Q: The target is a DUF1697 domain-containing protein from Zunongwangia.

Target sequence: MKTYIAILKGINVGGHKKIMMADLRKMLCEISYIGEVNTYIQSGNIVFKASEENTDVLENLIQQKIADHYGFEVSTIVLSKENLSSIIDSNPYAEEEIKRLHCCFFKTDPILENRQKLETFDASPDAFTVGNSCMYICCATERYSKSNINNSVAEKILKIECTTRNWKTCTKLLEMLENL

Starting antibody Fv, with heavy (H:) and light (L:) chains each numbered sequentially: VH: EVKLHQSGAELVNPGASVKISCKAPGYSSKFIWAEWVKQRPGHGLEWIGEILLRGGRTNYNEKFKDKATFTADTSSNTAYMQLSSLTSDDSAVYYCAKLIFQYWGQGTTVTVSS VL: DIELTQSPSSMYASLGERVTITCKASQDVQEALNWFQQKPGKSPKTLIYHADQLMDGVPSRFSGSGSGQDYSLIISSLEFEDMGIYYCLQGFDFSNTFGGGTKLELK

Computed backbone of the complex, before any changes:
């Protein structure tokens, strides 16, 4: 079996899409291709082993299981350990203060026109760089909520679903993956 | 069971520096985050800070930012903590930990002589 | 910084007794809360991670529960080897914080 992360979009926010992490772990273990499920905090960060190697299939299995169990849809991005490690190693802002750093993961590849539009977006004083299947953010302050570049801006320009996590979360997920 | 191996006990003079090592075995896991913890005799546990071995970024408890300096060697899977300008208040057992405090080192006793 | 308040600070209990130790956070820590046992002269040993996940090799009489700001460590039936000091830790924000500890002694 290989190791993966799954990141869930917009659960447990403002009383919406409530999912208990103990229930989530139990429910995902019922999927025959998935085992050894662990979670990190309540925002829907999952580290797991799977025998299925197609991440699109894994995304669909997880999304369907959640929809069947809870009755609402949750956009899910699955990354292999190798993919997450590559994303982390490619962050051009890795030497900046960790509290300023975020990664916006793309669920699908945006069309070139939309990617180019995002690359020219003026987020000053906040900085960002569009990478391979993600966007790295370095906020001007420690307050992501005040950033001119965020998940919603990326989704509007790219016309795809995105999910953003702070850099501490991204690196803790890699740590959990390396120890699974 | 993952066991972290720390360097041995240190007896040092006031004003000196000491460097403590913490090594994770390479057979099962990488050291991604290393945590450092202080415990004075008869006292509780106190977080000193952490280092992300990828890129060497550090996050210090404000109380210790002028006392502790973290470094790491990813090729040897080893984290280091240097304590500077030692006083009697620095006499303590120092622990390292990894994987969100799931695994701990055996501790390193630092005694600052009078 | 997020403050953790453990209760009680110390207690006596008899063998076979059910023991509950609580940890209250000054804000929601989203279940990023661990429990440790420390015996005299030894390093801390992790019992519970992420509020309710039992570490491998930890006896099933230990359990953790809670969410938000309120967490508990439960020993269903106290054994002699359970004496020691118990700590909670939150790792949710960028500053990790230990509770003050709970000393558990046999009556």
């Amino acid at each position: 079996m290989k190791t993966y992360i799954a990141i869930l979009k917009g659960i447990n926010v403002g009383g919406h899409k409530k999912i208990m992490m103990a229930d989530l772990r139990k429910m995902l273990c019922e999927i025959s291709y998935i085992g050894e499920v662990n979670t990190y905090i309540q925002s829907g960060n999952i580290v797991f082993k799977a025998s299925e190697e197609n991440t699109d299939v894994l995304e669909n299995l997880i999304q369907q299981k959640i929809a069947d169990h809870y009755g609402f849809e949750v956009s899910t991005i699955v990354l292999s350990k190798e993919n997450l490690s590559s994303i982390i190693d490619s962050n051009p802002y890795a030497e900046e203060e960790i509290k300023r750093l975020h990664c916006c993961f793309f669920k699908t590849d945006p069309i070139l026109e939309n990617r180019q539009k995002l690359e020219t977006f003026d987020a000053s004083p906040d900085a960002f760089t569009v990478g391979n299947s993600c966007m790295y953010i370095c906020c001007a302050t420690e307050r992501y909520s005040k950033s001119n570049i965020n998940n919603s801006v990326a989704e509007k320009i790219l016309k795809i679903e995105c999910t953003t996590r702070n850099w501490k979360t991204c690196t803790k997920l890699l740590e959990m993956l390396e120890n699974l | 069971e993952v066991k972290l191996h720390q360097s041995g006990a240190e007896l040092v003079n006031p004003g000196a520096s000491v460097k403590i090592s913490c090594k994770a075995p390479g057979y099962s896991s990488k050291f991604i985050w290393a945590e450092w913890v202080k415990q004075r005799p008869g006292h509780g546990l106190e977080w000193i800070g952490e280092i992300l071995l990828r890129g060497g970024r550090t996050n210090y408890n404000e109380k210790f930012k002028d006392k502790a300096t973290f470094t790491a060697d990813t090729s040897s899977n080893t984290a280091y903590m240097q304590l500077s300008s030692l006083t009697s208040d620095d006499s303590a057992v120092y622990y390292c930990a990894k994987l969100i405090f799931q695994y701990w080192g055996q501790g390193t006793t630092v005694t600052v002589s009078s | 910084d997020i403050e953790l308040t453990q209760s009680p600070s110390s207690m006596y209990a008899s063998l076979g007794e059910r023991v509950t130790i609580t940890c209250k956070a000054s804000q929601d820590v989203q279940e990023a809360l661990n429990w440790f046992q420390q015996k005299p002269g030894k390093s801390p040993k992790t019992l519970i991670y992420h509020a309710d996940q039992l570490m491998d090799g930890v006896p099933s009489r230990f359990s953790g529960s809670g969410s938000g700001q309120d967490y508990s460590l439960i020993i269903s039936s106290l054994e002699f080897e359970d004496m020691g000091i118990y700590y909670c830790l939150q790792g949710f924000d960028f500053s990790n914080t230990f509770g003050g500890g709970t000393k558990l002694e046999l009556k």

A: None of these antibodies has been made or assayed, so every structure and binding effect is a prediction.

Q: What does H:Ile32Thr do in CDR-H1?

A: The modelled interaction gets weaker. H:Ile32 rests against target Glu175 and Glu178. Threonine still touches Glu175 and forms a hydrogen bond to Glu178, but that apparently does not make up for the lost nonpolar contact with the glutamate's carbon stem. The starting design remains the running best.

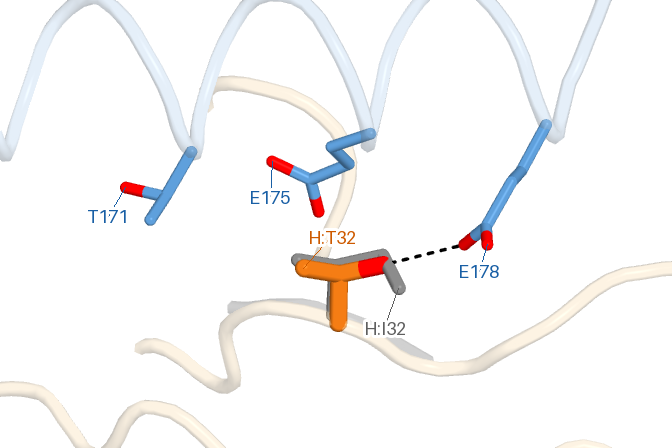
H:Ile32Thr, with the old side chain in gray, the new one in orange, and target Thr171, Glu175 and Glu178 in blue. Throughout, dashed lines are the polar contacts of just the one model drawn; the text follows the consensus of the predictions, so the two can differ.

Q: And H:Ile32Asn at the same position?

A: It is predicted to impair binding, so isoleucine stays. The polar asparagine keeps contact with target Glu175 but loses Glu178. Although H:Tyr27 now reaches Glu175 and Asn179, H:Trp33 loses its packing against Thr171 and Glu175, and H:Arg54 its hydrogen bond to Ser85. The isoleucine may help seat its neighbours.

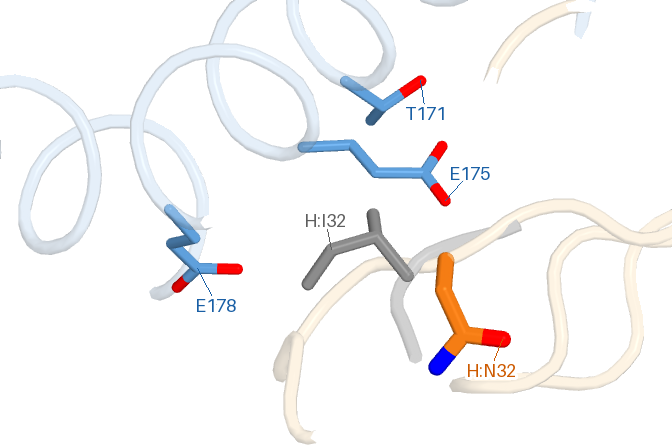
H:Ile32Asn beside target Thr171, Glu175 and Glu178.

Q: How does L:Phe92Asp fare in CDR-L3?

A: By the model, this mutant is far less likely to bind, and it is dropped. The phenylalanine lies against target Ile41, whereas aspartate finds no lasting partner. L:His50 also loses its packing with Ile41, and H:Arg54 lets go of Ser85 and Leu174. A short, charged side chain is probably a poor cover for the hydrophobic Ile41.

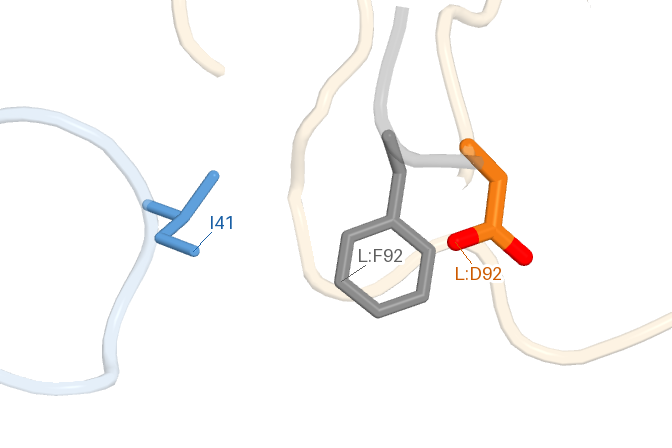
L:Phe92Asp with target Ile41.

Q: What about H:Ile100Val in CDR-H3?

A: It is predicted to be very damaging and is not kept. Isoleucine fits against target Tyr40, Lys172 and Met176, while valine, one carbon smaller, only grazes Tyr40, Lys172 and Glu175. Light-chain contacts around target Ile41 also rearrange. The likely problem is that valine leaves this site underfilled.

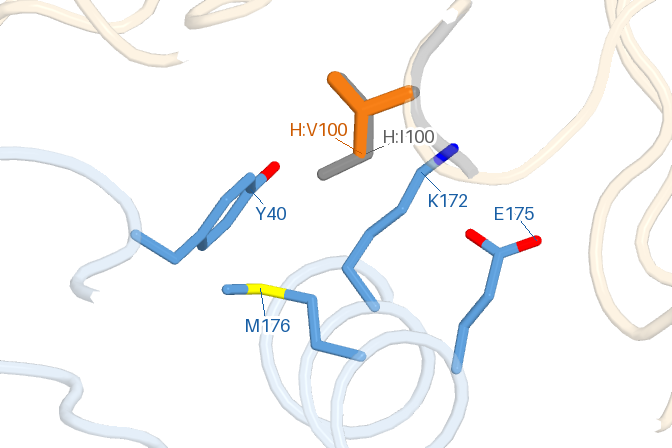
H:Ile100Val among target Tyr40, Lys172, Glu175 and Met176.

Q: What happens with H:Leu52Phe in CDR-H2?

A: The modelled interaction gets stronger, and this mutant becomes the running best. Leucine touches target Thr171, and phenylalanine keeps that contact while extending to Ile88. The larger ring presumably helps by covering nonpolar surface on both of these helical residues.

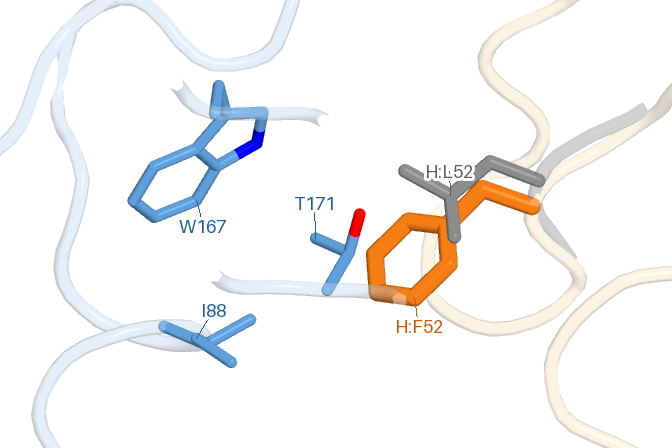
H:Leu52Phe near target Ile88, Trp167 and Thr171.

Q: On that background, what does L:Phe94Ile do in CDR-L3?

A: It is predicted to impair binding, so phenylalanine stays. Both side chains meet target Ile98, Lys99 and Lys168. The mutant even gains contacts, including a hydrogen bond from the L:Ile94 backbone to Lys168 and a salt bridge from H:Glu50 to the same lysine. The contacts therefore do not explain the result, though a broad ring may fit this surface better than a branched chain.

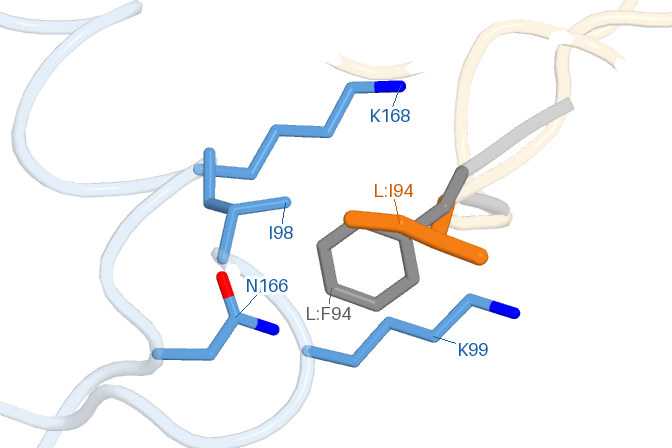
L:Phe94Ile with target Ile98, Lys99, Asn166 and Lys168.

Q: How does H:Ile100Phe compare with the running best?

A: It is predicted to be advantageous and is carried forward alongside H:Leu52Phe. Phenylalanine meets the same target residues as isoleucine, Tyr40, Lys172 and Met176, and plausibly fills the space between them better. The light chain adjusts too: L:His50 leaves Ile41 for a hydrogen bond to the Thr39 backbone, L:Phe92 gains contact with Ile41, and L:Gln30 bonds to the Gln42 backbone.

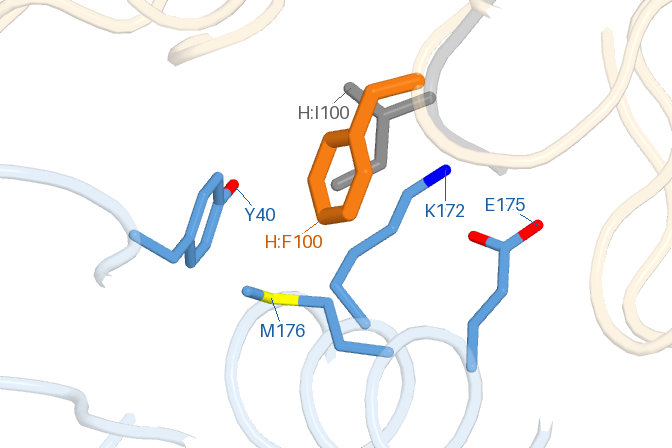
H:Ile100Phe among target Tyr40, Lys172, Glu175 and Met176.

Q: What is the effect of H:Glu35Trp in CDR-H1?

A: The mutant is much less likely to bind, by the model, and is discarded. H:Glu35 forms a salt bridge with target Lys172, which a bulky, neutral tryptophan cannot do. The mutant has no reliable placement on the target, so lost charge pairing and crowding are only plausible causes.

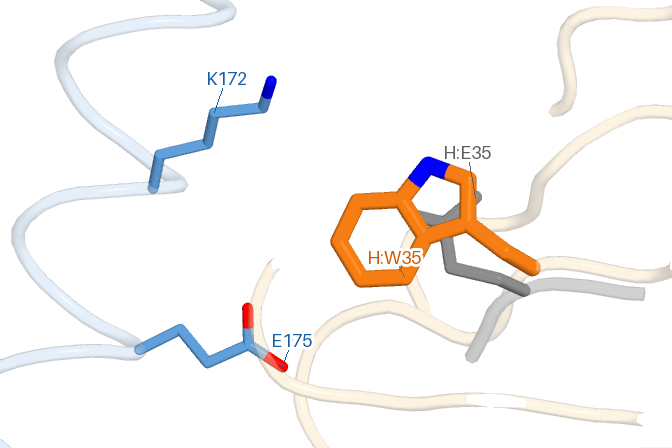
H:Glu35Trp with target Lys172 and Glu175.

Q: And the framework substitution L:Tyr49Leu?

A: It is predicted to be tolerated, with no clear change. In the running best, the tyrosine only brushes target Asn38, and leucine makes no persistent contact. There seems to be little to lose at this position, and tyrosine is retained.

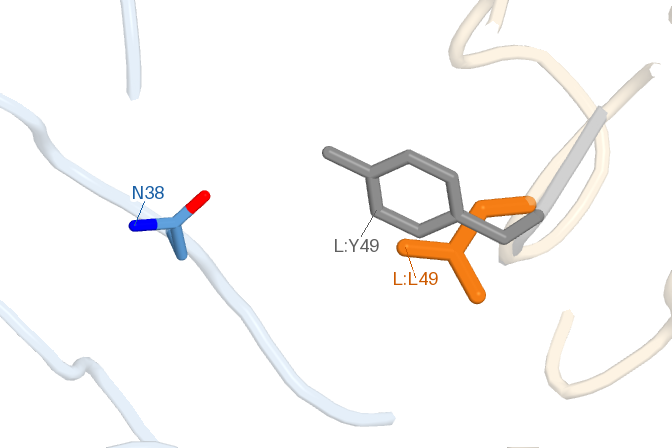
L:Tyr49Leu near target Asn38.

Q: What does H:Ile32Val give?

A: Predicted binding is about the same, and the running best is unchanged. Like isoleucine, valine sits against target Glu175 and Glu178, while elsewhere H:Arg57 gains a salt bridge to Glu97. Valine and threonine are similar in shape, so their different outcomes suggest that nonpolar character matters here more than exact size.

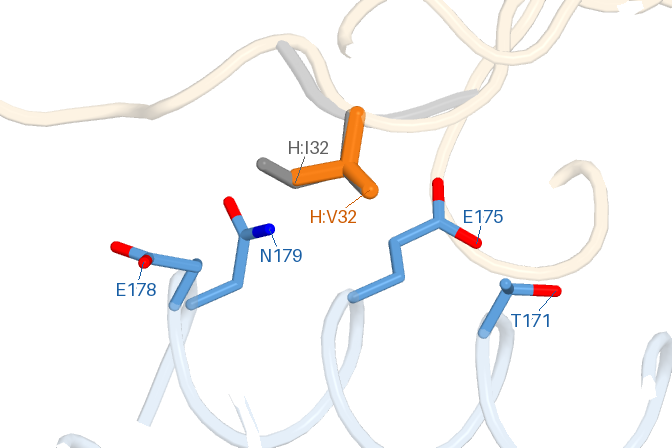
H:Ile32Val beside target Thr171, Glu175, Glu178 and Asn179.

Q: How about H:Leu99Trp in CDR-H3?

A: It is predicted to impair binding severely, so leucine stays. H:Leu99 nestles against Glu175, Met176 and Asn179 on a target helix, and its backbone forms a hydrogen bond to Glu175. With tryptophan, the model settles on no trustworthy arrangement of the complex. The indole may simply be too large for the site.

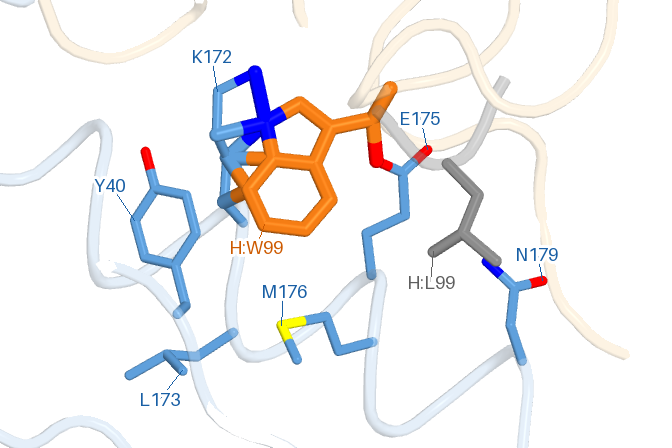
H:Leu99Trp with target Tyr40, Lys172, Glu175, Met176 and Asn179.

Q: And H:Leu99Asp?

A: The modelled interaction gets far weaker, and this mutant is set aside too. Its position on the target is too uncertain to describe new contacts. Aspartate would remove leucine's nonpolar surface and bring a negative charge close to target Glu175. Taken with the tryptophan result, this suggests a need for a hydrophobic side chain of moderate size.

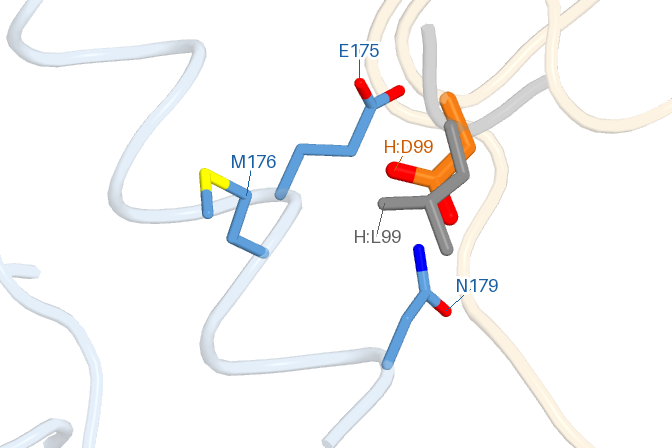
H:Leu99Asp with target Glu175, Met176 and Asn179.

Q: What comes of L:Phe94Ala?

A: It is predicted to be highly damaging and is not adopted. Where phenylalanine spans target Ile98, Lys99 and Lys168, alanine reaches only Lys99. H:Phe100 also loses Tyr40, Lys172 and Met176, which new contacts from H:Trp33 and L:His50 apparently cannot offset. Since isoleucine costs less than alanine, bulk seems to help at L:94, with the ring the best fit of those tried.

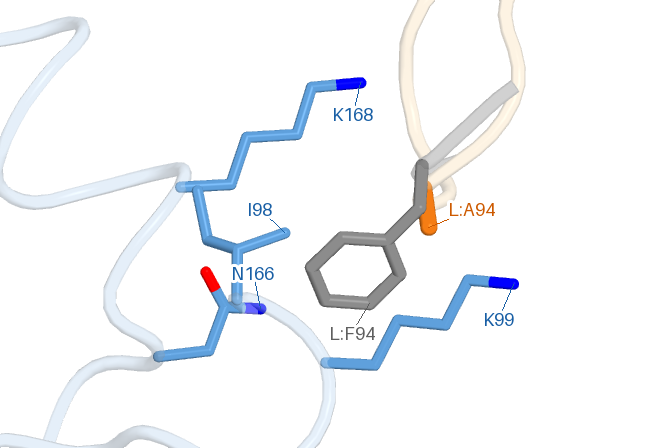
L:Phe94Ala with target Ile98, Lys99, Asn166 and Lys168.

Q: What does H:Arg57Leu do in CDR-H2?

A: It is predicted to improve binding and joins the running best. Arginine forms a hydrogen bond to the backbone of target Glu96. Leucine instead leans against Ile98, and H:Asn59 comes into contact with that residue too. Better burial of the hydrophobic Ile98 probably outweighs the lost bond, as well as the lost contacts of H:Leu99 with Met176 and L:Gln53 with Arg25.

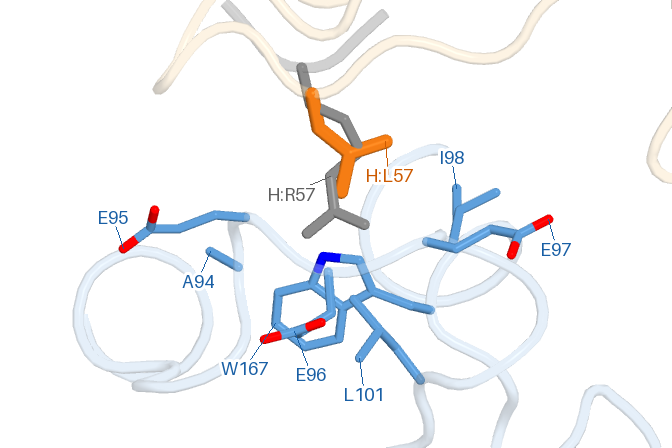
H:Arg57Leu near target Ala94, Glu95, Glu96, Glu97 and Ile98.

Q: How does H:Gln102Arg fare in CDR-H3?

A: The modelled interaction is essentially unchanged, and glutamine stays. Neither side chain holds a stable contact with the target, which probably explains why the added charge matters so little.

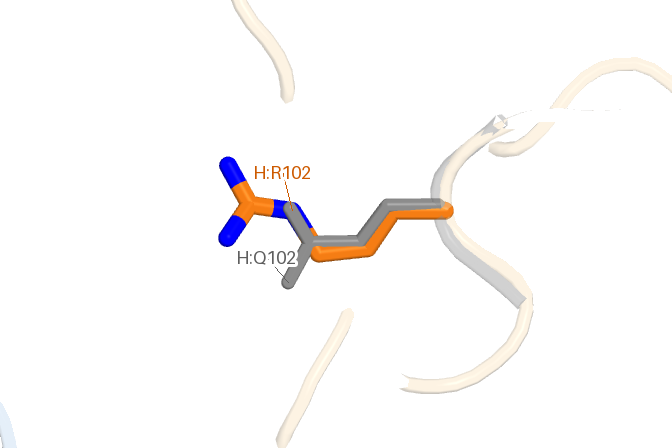
H:Gln102Arg, with no target residue close enough to be drawn.

Q: What about H:Lys30Arg in CDR-H1?

A: By the model, the mutant is about as likely to bind, so lysine remains. Lysine lies along target Glu178, whereas arginine forms a hydrogen bond to that residue's backbone and rests against Asn179. Both bond to Asn179 through their own backbone, and in the mutant L:Glu31 gains a hydrogen bond to Gln42. Either long, basic side chain appears to suit this end of the helix.

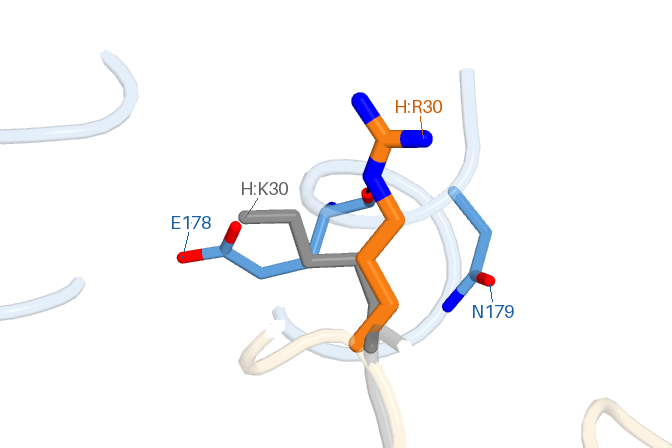
H:Lys30Arg beside target Glu178 and Asn179.

Q: What happens with H:Phe100Leu?

A: It is predicted to be tolerated without a clear gain, and phenylalanine is kept. Leucine preserves the contacts with target Tyr40, Lys172 and Met176. Around it, H:Leu99 regains Met176, L:His50 meets Tyr40 and L:Glu31 meets Gln42, while L:Gln30 loses Ile41. An aromatic ring thus seems unnecessary. Leucine and phenylalanine both branch farther from the backbone than valine and isoleucine, which may place their bulk better.

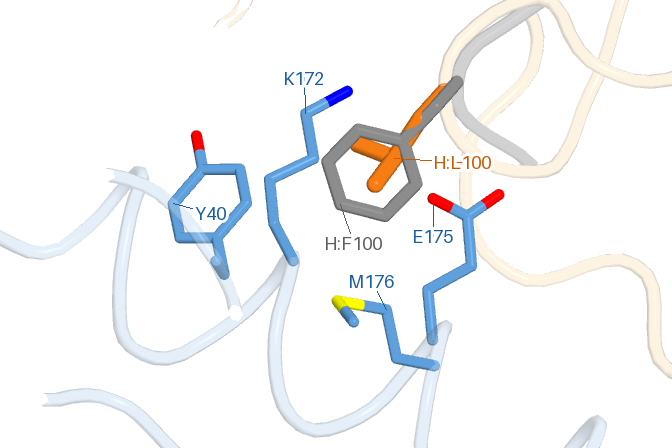
H:Phe100Leu among target Tyr40, Lys172, Glu175 and Met176.

Q: Which design is best overall?

A: The one carrying H:Leu52Phe/H:Arg57Leu/H:Ile100Phe. Its modelled interaction is far stronger than that of the starting design, and its interface is predicted with confidence.

Final sequence: VH: EVKLHQSGAELVNPGASVKISCKAPGYSSKFIWAEWVKQRPGHGLEWIGEIFLRGGLTNYNEKFKDKATFTADTSSNTAYMQLSSLTSDDSAVYYCAKLFFQYWGQGTTVTVSS VL: DIELTQSPSSMYASLGERVTITCKASQDVQEALNWFQQKPGKSPKTLIYHADQLMDGVPSRFSGSGSGQDYSLIISSLEFEDMGIYYCLQGFDFSNTFGGGTKLELK

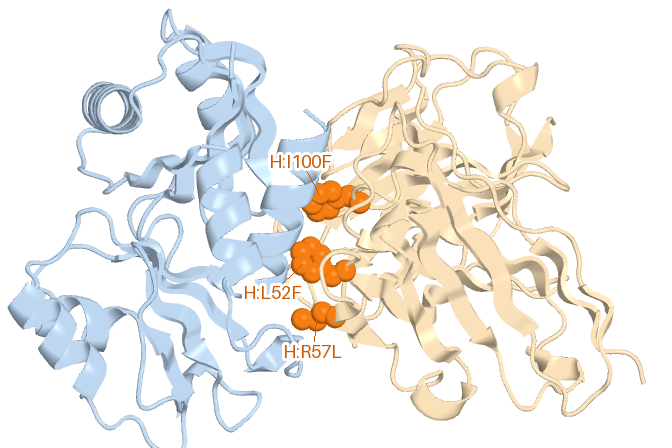
The whole final complex, with the target in pale blue, the binder in pale orange and the side chains that differ from the start as orange spheres.

Q: What does this target want from a binder?

A: The predictions favor well-fitted hydrophobic side chains around a set of charge pairs. In CDR-H2, that means phenylalanine at H:52 to reach target Ile88 and leucine at H:57 to cover Ile98. Along the target helix bearing Lys172 to Asn179, they favor isoleucine or valine at H:32, leucine at H:99, and phenylalanine or leucine at H:100. In CDR-L3, they favor keeping L:Phe92 against target Ile41 and L:Phe94 against Ile98, Lys99 and Lys168.

The modelled charge pairs include H:Glu35 and H:Glu50 with target Lys172, H:Arg54 with Asp89 and Glu178, and L:Asp52 with Arg25, while H:Trp33 spans Ile98 and the helix. Of these binder residues only H:Glu35 is varied, so the case for the others rests on contacts alone.

The predictions leave some freedom at H:30, H:102 and L:49. They argue against polar residues at H:32, aspartate at H:99 or L:92, tryptophan at H:35 or H:99, valine at H:100 and smaller side chains at L:94. An extra hydrogen bond is no assurance of better predicted binding when it comes at the cost of a well-fitted nonpolar side chain.